# Substitutions in a nanobody designed against a Vibrio DUF2799 protein

The target was a DUF2799 domain-containing protein from Vibrio, possibly just one domain of it. Its site was a largely helical, polar surface with acidic loops alongside. All structures and binding effects here were computed, and none was measured.

Target sequence: MKHLLLSLTFFVLAGCASQNDLPKTNDASVWETYGKDQAAQGHIELTKEQLIEQKSDINNEAVQAYHQGYMVGQNQYCSQNPSALGRSGEYYRGICDDIDPYFRKRYLDSSSDHARGM

Starting nanobody: QVQLVESGGGLVQAGGSLRLSCAASGFTFSSSYFGWYRQAPGKEREFVAAIGWSGGTTYYADSVKGRFTISRDNAKNTVYLQMNSLKPEDTAVYYCAVKIYDDTRPRPSYTYWGQGTQVTVSS

Modelled complex:
């Protein structure tokens, strides 16, 4: 059935929707490190609502620490060369769109080169 | 609504100091995250420094560590960048940016930019 191959595309979306290794503690330093690491890996920032959905007892200090760490990791991730990222074939989730809208264009141009080079 | 107004730029000799200010309005200052970015002619905008909502957590680009200090004064709704030991390569337009979290919108946060202030460091 041709639709089974489209199911692989469906699995990619499901795999990208969640990063389920959230800290179990409300320790702010743990959440700051988690946020930084998630952004450094190119993952999209979670909203407070999304954090509460996954950890109902998260406190405001942990949420603030998460966002602060994420800001640090986001700046680090977005300092890389977007053309090199596109040539590598790594998936770009849009983490830099808000602070460098040119990043996506350079990434996409190089992703086309990557596909052609196959 | 969101307004960021940078000031304090100018011409300074290498080794000198400047203090940039970013006056903020139109949002809740004390729960917002601020950064300084700079853009030299013909170059892409680059990150300089960031400061968390409480002022306790700061982060700096390697090129400015030990020379620049970001701070905030919540009573004055103002963010500062103290720039010491300035070098000609610090010449750029410096932008203040704020990251605002709004649970009612599709993205977790939005970044707003000031109009920039010119810093020129002569050799």
């Amino acid at each position: 059935m041709k639709h089974l191959l489209l199911s692989l595309t469906f699995f990619v979306l499901a795999g990208c929707a969640s990063q389920n290794d959230l800290p179990k503690t409300n320790d702010a330093s743990v959440w700051e490190t988690y946020g930084k690491d998630q952004a450094a890996q190119g993952h999209i920032e979670l909203t407070k609502e999304q954090l509460i959905e996954q950890k109902s007892d998260i406190n405001n200090e942990a949420v603030q620490a998460y966002h602060q760490g994420y800001m640090v990791g986001q700046n680090q991730y977005c300092s890389q060369n977007p053309s090199a990222l596109g040539r590598s074939g790594e998936y770009y989730r849009g983490i830099c769109d808000d602070i460098d809208p040119y990043f996506r264009k350079r990434y996409l141009d190089s992703s086309s080169d990557h596909a052609r080079g196959m | 609504q969101v307004q960021l107004v940078e000031s304090g730029g100018g011409l300074v000799q290498a080794g000198g100091s400047l203090r940039l200010s970013c006056a903020a309005s139109g949002f809740t200052f004390s729960s917002s995250y601020f950064g300084w970015y700079r853009q030299a002619p013909g170059k892409e905008r680059e990150f300089v420094a960031a400061i968390g909502w409480s002022g306790g957590t700061t982060y700096y680009a390697d090129s400015v560590k030990g020379r620049f200090t970001i701070s905030r004064d919540n009573a004055k709704n103002t963010v500062y960048l103290q720039m010491n030991s300035l070098k000609p390569e610090d010449t750029a337009v410096y932008y203040c940016a704020v990251k605002i979290y709004d649970d009612t919108r599709p993205r977790p946060s939005y970044t707003y930019w000031g109009q920039g202030t010119q810093v020129t460091v002569s050799s």

Numbering runs sequentially along each chain, with no antibody scheme. Every substitution was in the nanobody, and each candidate was built on and compared with the best design so far, initially the starting sequence.

## Tyr101 to Val and Pro108 to Arg

In CDR3, Tyr101 hydrogen-bonded to target Glu45 and packed against it and His67, while Pro108 rested on target Glu45 and Thr47. Where both substitutions were made, predicted affinity fell sharply. No reliable pose emerged. Losing two rings beside the same glutamate may have undermined the loop, but the pair could not show which mattered more.

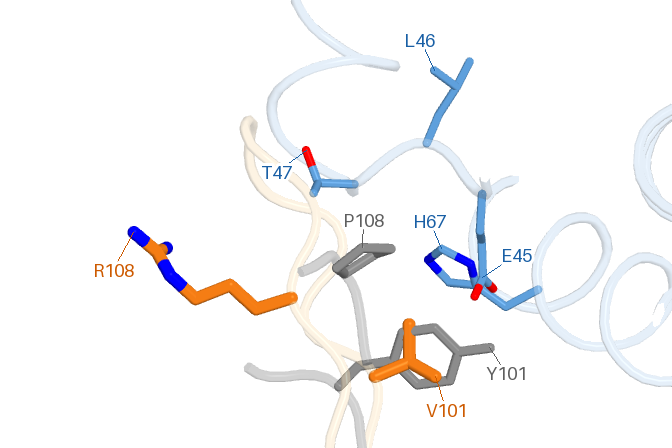
Tyr101 to Val and Pro108 to Arg overlaid on the earlier pose near Glu45, Thr47 and His67, with old side chains gray, new ones orange and target residues blue. Each close-up shows one of several predicted models, with close polar atoms joined by dashes; the discussion ignores those that don't recur across predictions.

## Tyr101 to His

This candidate changed only the tyrosine lying against target Glu45 and His67. Computed for the substitution: much weaker binding, with no trustworthy placement on the target. Histidine is aromatic too, but its smaller, more polar ring probably covered that surface poorly.

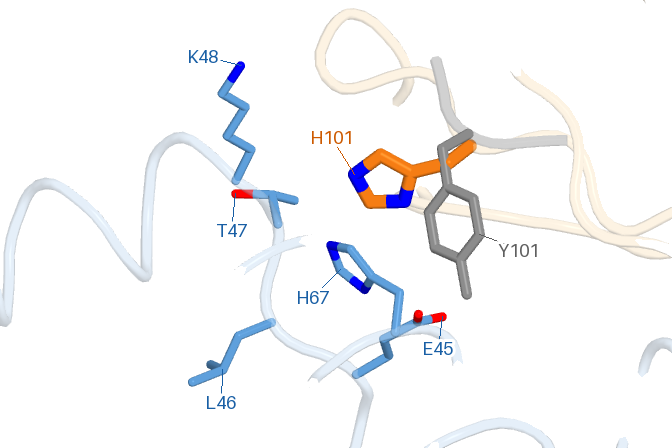
Tyr101 to His near target Glu45, Thr47, Lys48 and His67.

## Tyr101 to Asn

Here a short amide replaced the ring that touched target Glu45 and His67. As far as predicted binding went, this was highly detrimental. The complex could not be modelled with confidence. Asparagine can donate hydrogen bonds, but it lacks tyrosine's reach and broad packing face, a likely reason for the loss.

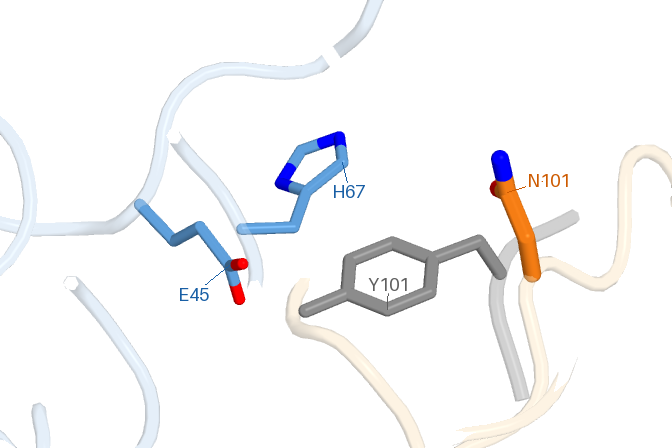
Tyr101 to Asn overlaid on the earlier pose beside target Glu45 and His67.

## Tyr101 to Val

Valine now replaced the tyrosine at target Glu45 and His67, with the nanobody's Pro108 left intact. With this substitution, predicted affinity dropped, though less steeply than with the earlier pair. The pose was again uncertain. A small, branched hydrophobic group apparently could not stand in for a flat ring.

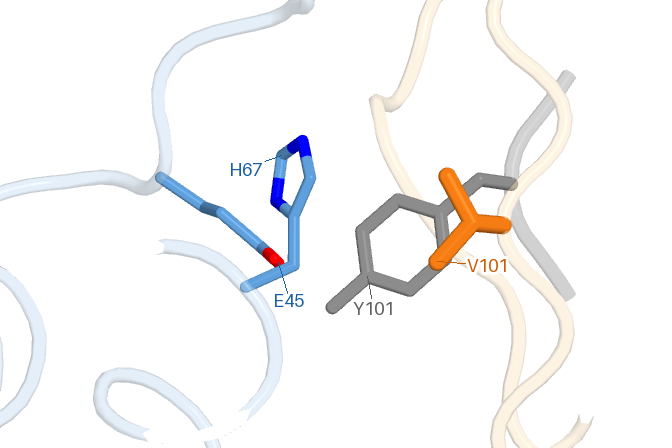
Tyr101 to Val beside target Glu45 and His67.

## Pro108 to Ile

Pro108 sat against target Glu45 and Thr47. Computed for isoleucine here: far weaker binding, and no dependable pose. Both residues are nonpolar, so proline's compact shape or its restraint on the CDR3 backbone may have been what counted.

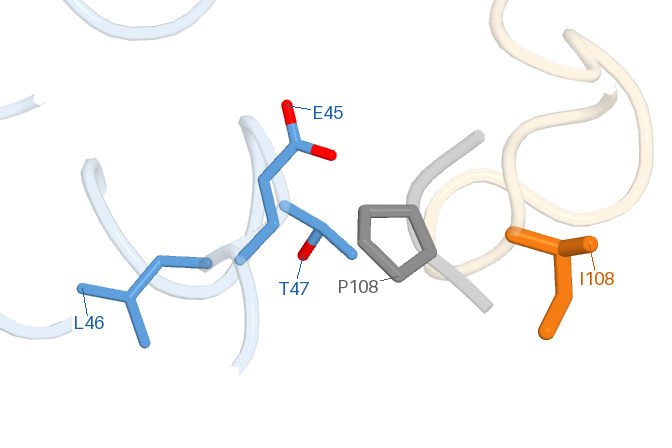
Pro108 to Ile near target Glu45, Leu46 and Thr47.

## Phe34 to Lys and Tyr59 to Arg

Phe34 in CDR1 only grazed target Met71. Tyr59 in CDR2 packed against target Val72 and Gln76, and hydrogen-bonded to the latter. For predicted binding, the pair was strongly detrimental, leaving no convincing complex. Position 34 usually points into a nanobody's core, where a charge would be costly, and arginine may have fitted poorly against the valine. Neither substitution was tested alone.

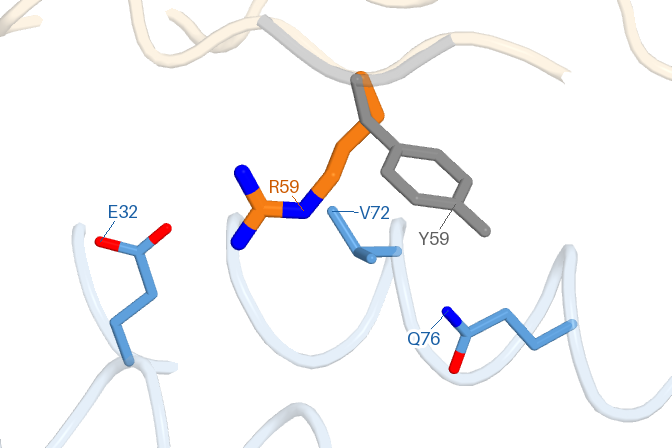
Tyr59 to Arg overlaid on the earlier pose near target Glu32, Val72 and Gln76.

## Arg107 to Gly and Thr111 to Ile

Both CDR3 residues held target Asp98, Arg107 by a salt bridge and Thr111 by backbone and side-chain hydrogen bonds. Where both were replaced, modelled affinity declined, and the binding position became uncertain. Neither new side chain can pair with a carboxylate, and glycine may also have loosened the loop, but their effects could not be separated.

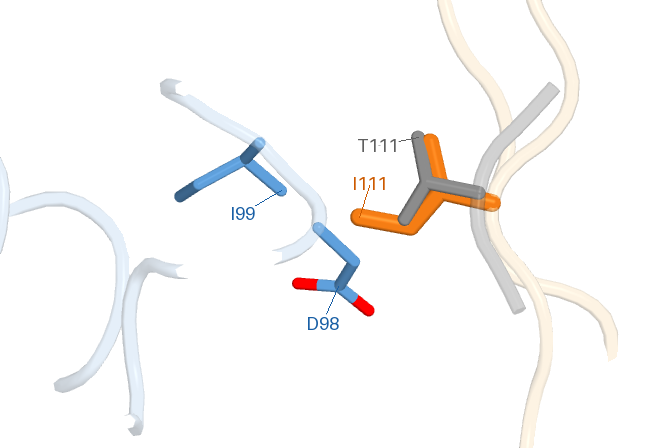
Thr111 to Ile beside target Asp98 and Ile99.

## Tyr33 to Ile and Ser54 to Asp

Tyr33 in CDR1 packed against target His67, Gln68 and Met71 and hydrogen-bonded to the backbone of Gln64. Ser54 in CDR2 had no steady partner. Computed for the pair: tighter binding. Both substitutions were carried forward.

Ile33 kept the packing without the hydrogen bond, and Asp54 made no lasting contact. The nanobody's Tyr59 gained a hydrogen bond to target Glu32 but stopped packing on Gln76, and its Pro108 left target Glu45. A compact hydrophobic side chain may have suited the methionine patch, though the gain could not be assigned to either substitution.

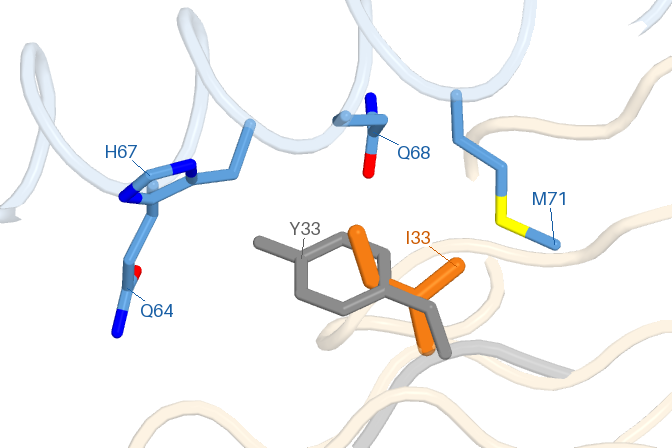
Tyr33 to Ile among target Gln64, His67, Gln68 and Met71.

## Tyr101 to His, with Ile33 and Asp54 present

In the new best design so far, Tyr101 still hydrogen-bonded to target Glu45 and packed against it and His67. As far as computed binding went, histidine was again severely detrimental, with no settled pose. The CDR1 and CDR2 substitutions evidently did not make up for the smaller, polar ring.

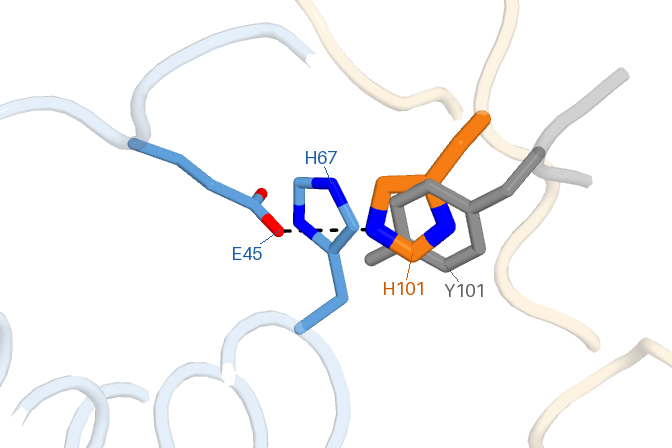
Tyr101 to His beside target Glu45 and His67.

## Tyr101 to Ser

Serine kept a hydroxyl but removed the ring lying on target Glu45 and His67. Where this substitution was made, expected affinity plunged, and the nanobody could not be placed reliably. A hydroxyl so close to the backbone presumably could not reach the glutamate, and little was left to pack.

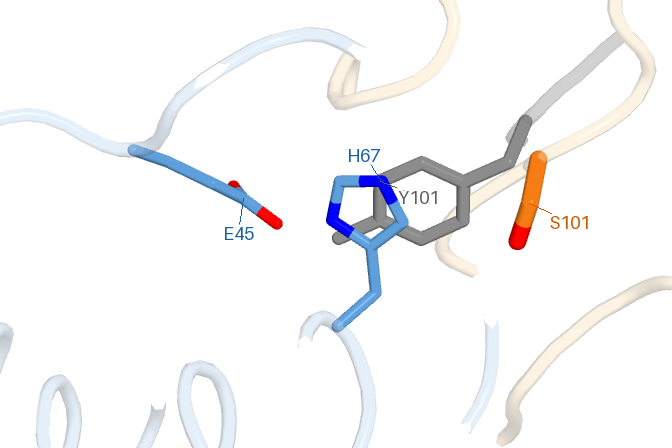
Tyr101 to Ser beside target Glu45 and His67.

## Tyr101 to Phe

Phenylalanine kept the ring that touched target Glu45 and His67 but removed the hydroxyl. Computed for this candidate: essentially unaltered binding. The best design so far kept its tyrosine.

Phe101 packed only against target His67, while the nanobody's Pro108 picked up contacts with that histidine and Glu45. Its Tyr59 traded the hydrogen bond to target Glu32 for packing on Gln76. The hydrogen bond from position 101 thus looked dispensable, suggesting that the six-membered ring was the important part.

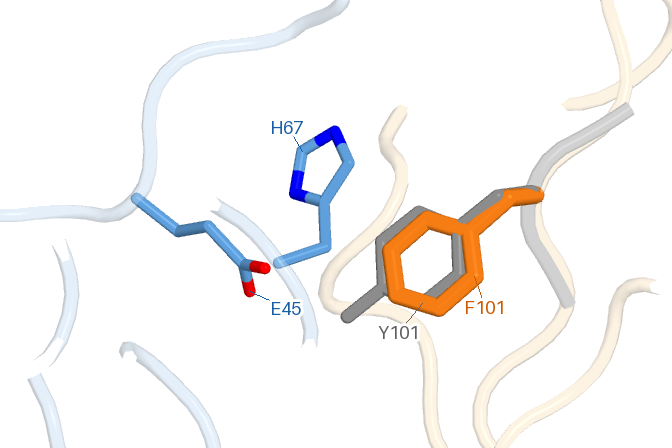
Tyr101 to Phe beside target Glu45 and His67.

## Asp103 to Pro

Asp103 in CDR3 had no consistent contact with the target. In terms of predicted binding, proline was detrimental. It just brushed target Glu49, while the nanobody's Pro108 gained packing and Ser109 a hydrogen bond with target Glu45. These contacts did not explain the loss, although proline may have strained the loop.

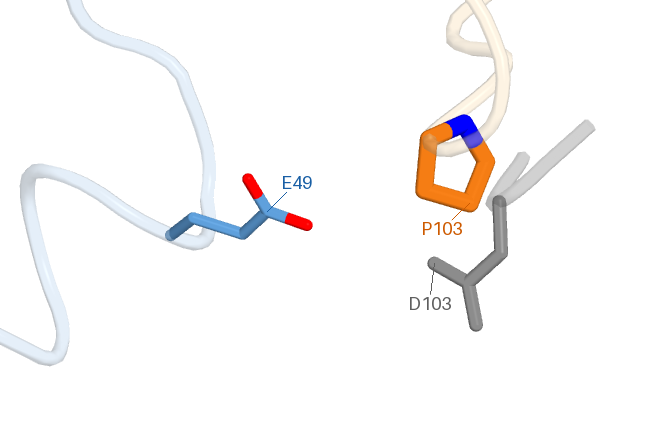
Asp103 to Pro near target Glu49.

## Ala50 to Val and Gly52 to Lys

In CDR2, Ala50 packed against target Met71, and Gly52 lightly touched target Gln68. With both enlarged, predicted affinity fell steeply and no credible pose remained. Crowding against the target helix was a plausible cause, though either substitution could have been responsible.

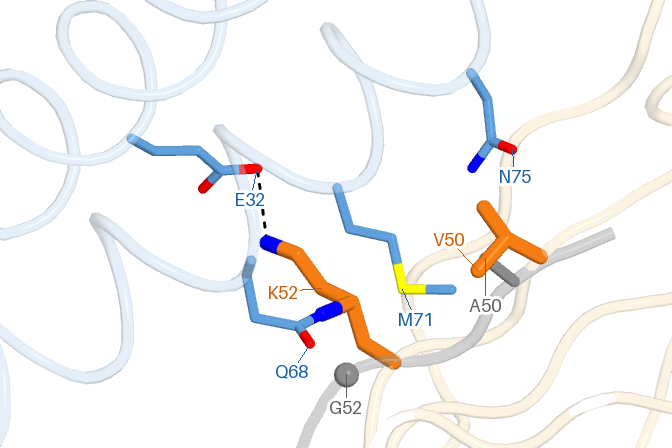
Ala50 to Val and Gly52 to Lys near target Glu32, Gln68, Met71 and Asn75.

## Trp53 to His

In the best design so far, Trp53 in CDR2 lay against target Gln64 and Gln68. Computed for histidine here: tighter binding, so it was kept.

His53 retained both contacts, added packing on target His67 and made a backbone hydrogen bond with Gln68. The nanobody's Tyr59 lost its bond to target Glu32 but settled against Asn75 and Gln76, and its Asp103 reached target Lys48. A smaller, polar ring probably suited the glutamines and let the loop sit closer.

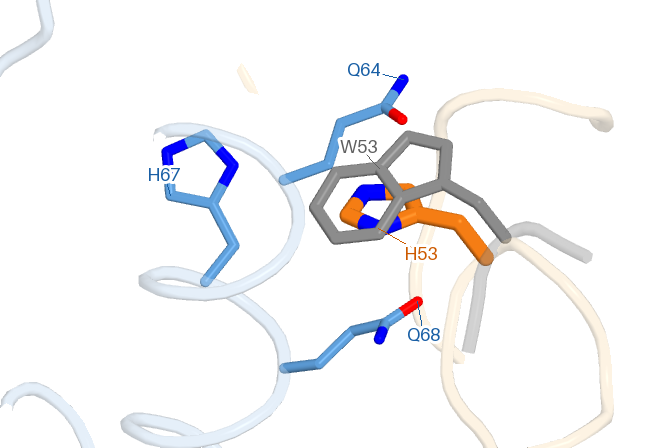
Trp53 to His among target Gln64, His67 and Gln68.

## Pro106 to Tyr

Pro106 in CDR3 made only glancing contact with target Thr47. As far as predicted binding went, tyrosine was beneficial, and this candidate became the best design so far.

Tyr106 itself had no steady target contact. The nanobody's Tyr37 and Thr111 gained packing on target Ile99, and its Ser109 on target Glu45. Meanwhile, its Asp103, Arg107 and Pro108 lost their respective contacts with target Lys48, Asp98 and Glu45. The benefit was probably indirect, with CDR3 resettling once the proline was gone.

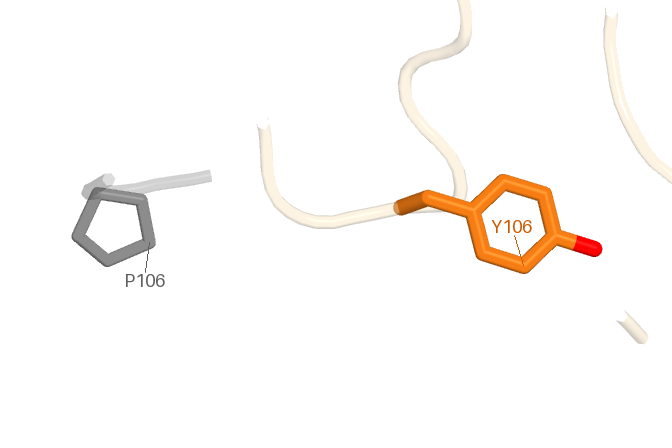
Pro106 to Tyr, with the earlier nanobody overlaid on the new pose and no target residue close enough to draw.

## Ile33 to Arg and His53 to Ile

Ile33 packed against target His67, Gln68 and Met71. His53 lay against target Gln64 and Gln68, by now bonding to the latter through both backbone and side chain. Where both were replaced, modelled affinity dropped drastically, with no reliable complex. The pair put a long, charged group by the methionine and a nonpolar one among the glutamines, and either mismatch might have been enough.

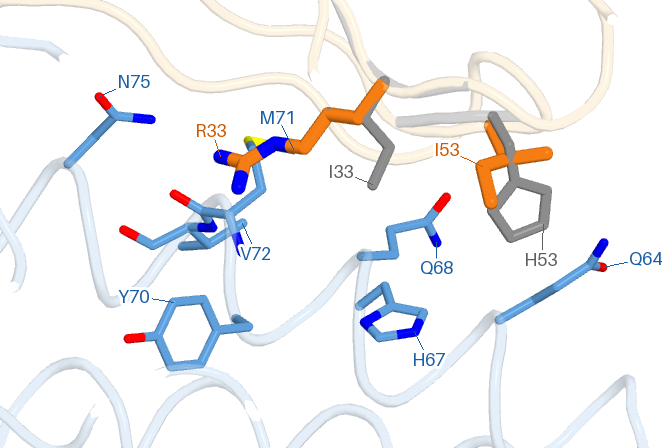
Ile33 to Arg and His53 to Ile overlaid on the earlier pose near target Gln64, His67, Gln68 and Met71.

## Tyr101 to Arg

Tyr101 still bonded to target Glu45 and packed against it and His67. Computed for arginine: much weaker binding, without a well-defined pose. A salt bridge was conceivable, but the nanobody's Lys99 already paired with that glutamate, and a flexible, charged chain probably could not replace the ring's packing.

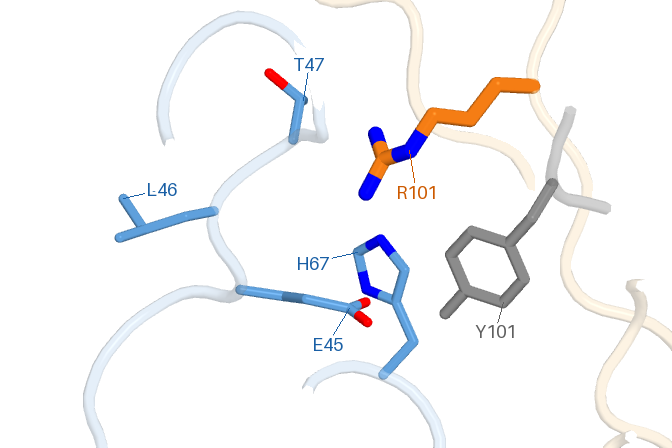
Tyr101 to Arg overlaid on the earlier pose near target Glu45, Thr47 and His67.

## The best design and what the target wanted

The best design overall carried Tyr33 to Ile, Trp53 to His, Ser54 to Asp and Pro106 to Tyr. Its predicted binding was far better than the starting nanobody's, and its interface was modelled with confidence.

Final nanobody: QVQLVESGGGLVQAGGSLRLSCAASGFTFSSSIFGWYRQAPGKEREFVAAIGHDGGTTYYADSVKGRFTISRDNAKNTVYLQMNSLKPEDTAVYYCAVKIYDDTRYRPSYTYWGQGTQVTVSS

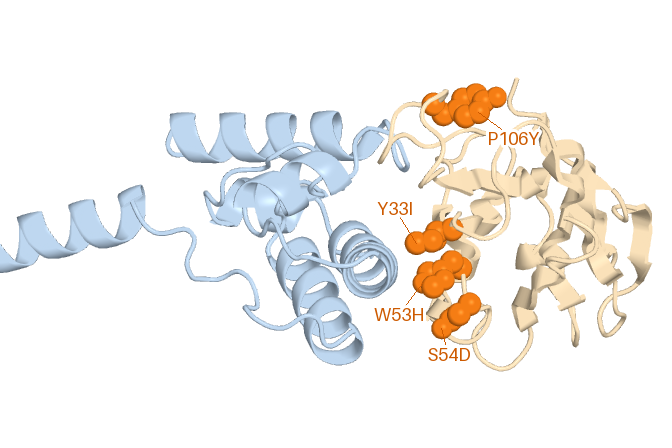
The final complex, with the target pale blue, the nanobody pale orange and the side chains that differ from the start as orange spheres.

The predictions most clearly favored Tyr or Phe at nanobody position 101, against target His67 and beside Glu45. They also favored keeping Pro108 against target Thr47. Around target Met71, the best design used compact, nonpolar Ile33 and Ala50. Beside target Gln68, a polar ring at 53 was preferred to tryptophan, and the nanobody's Asp54 and Thr57 ended up hydrogen-bonding there too.

Other supports were never tested individually. The nanobody's Tyr59 covered target Val72, Asn75 and Gln76, while its Lys99 and Ser109 bonded to target Glu45 and its Thr111 to target Asp98. Framework Tyr37 and Trp113 packed against target Ile99, and the nanobody's Glu44 and Asp102 formed salt bridges with target Arg106 and Lys48, respectively.

The predictions argued against His, Asn, Ser, Val or Arg at 101, Ile at 108 and Pro at 103. With less certainty, since these were only tried in pairs, they also discouraged positive charges at 33, 34 and 59, extra bulk at 50 and 52, a nonpolar side chain at 53, and removing both partners of target Asp98.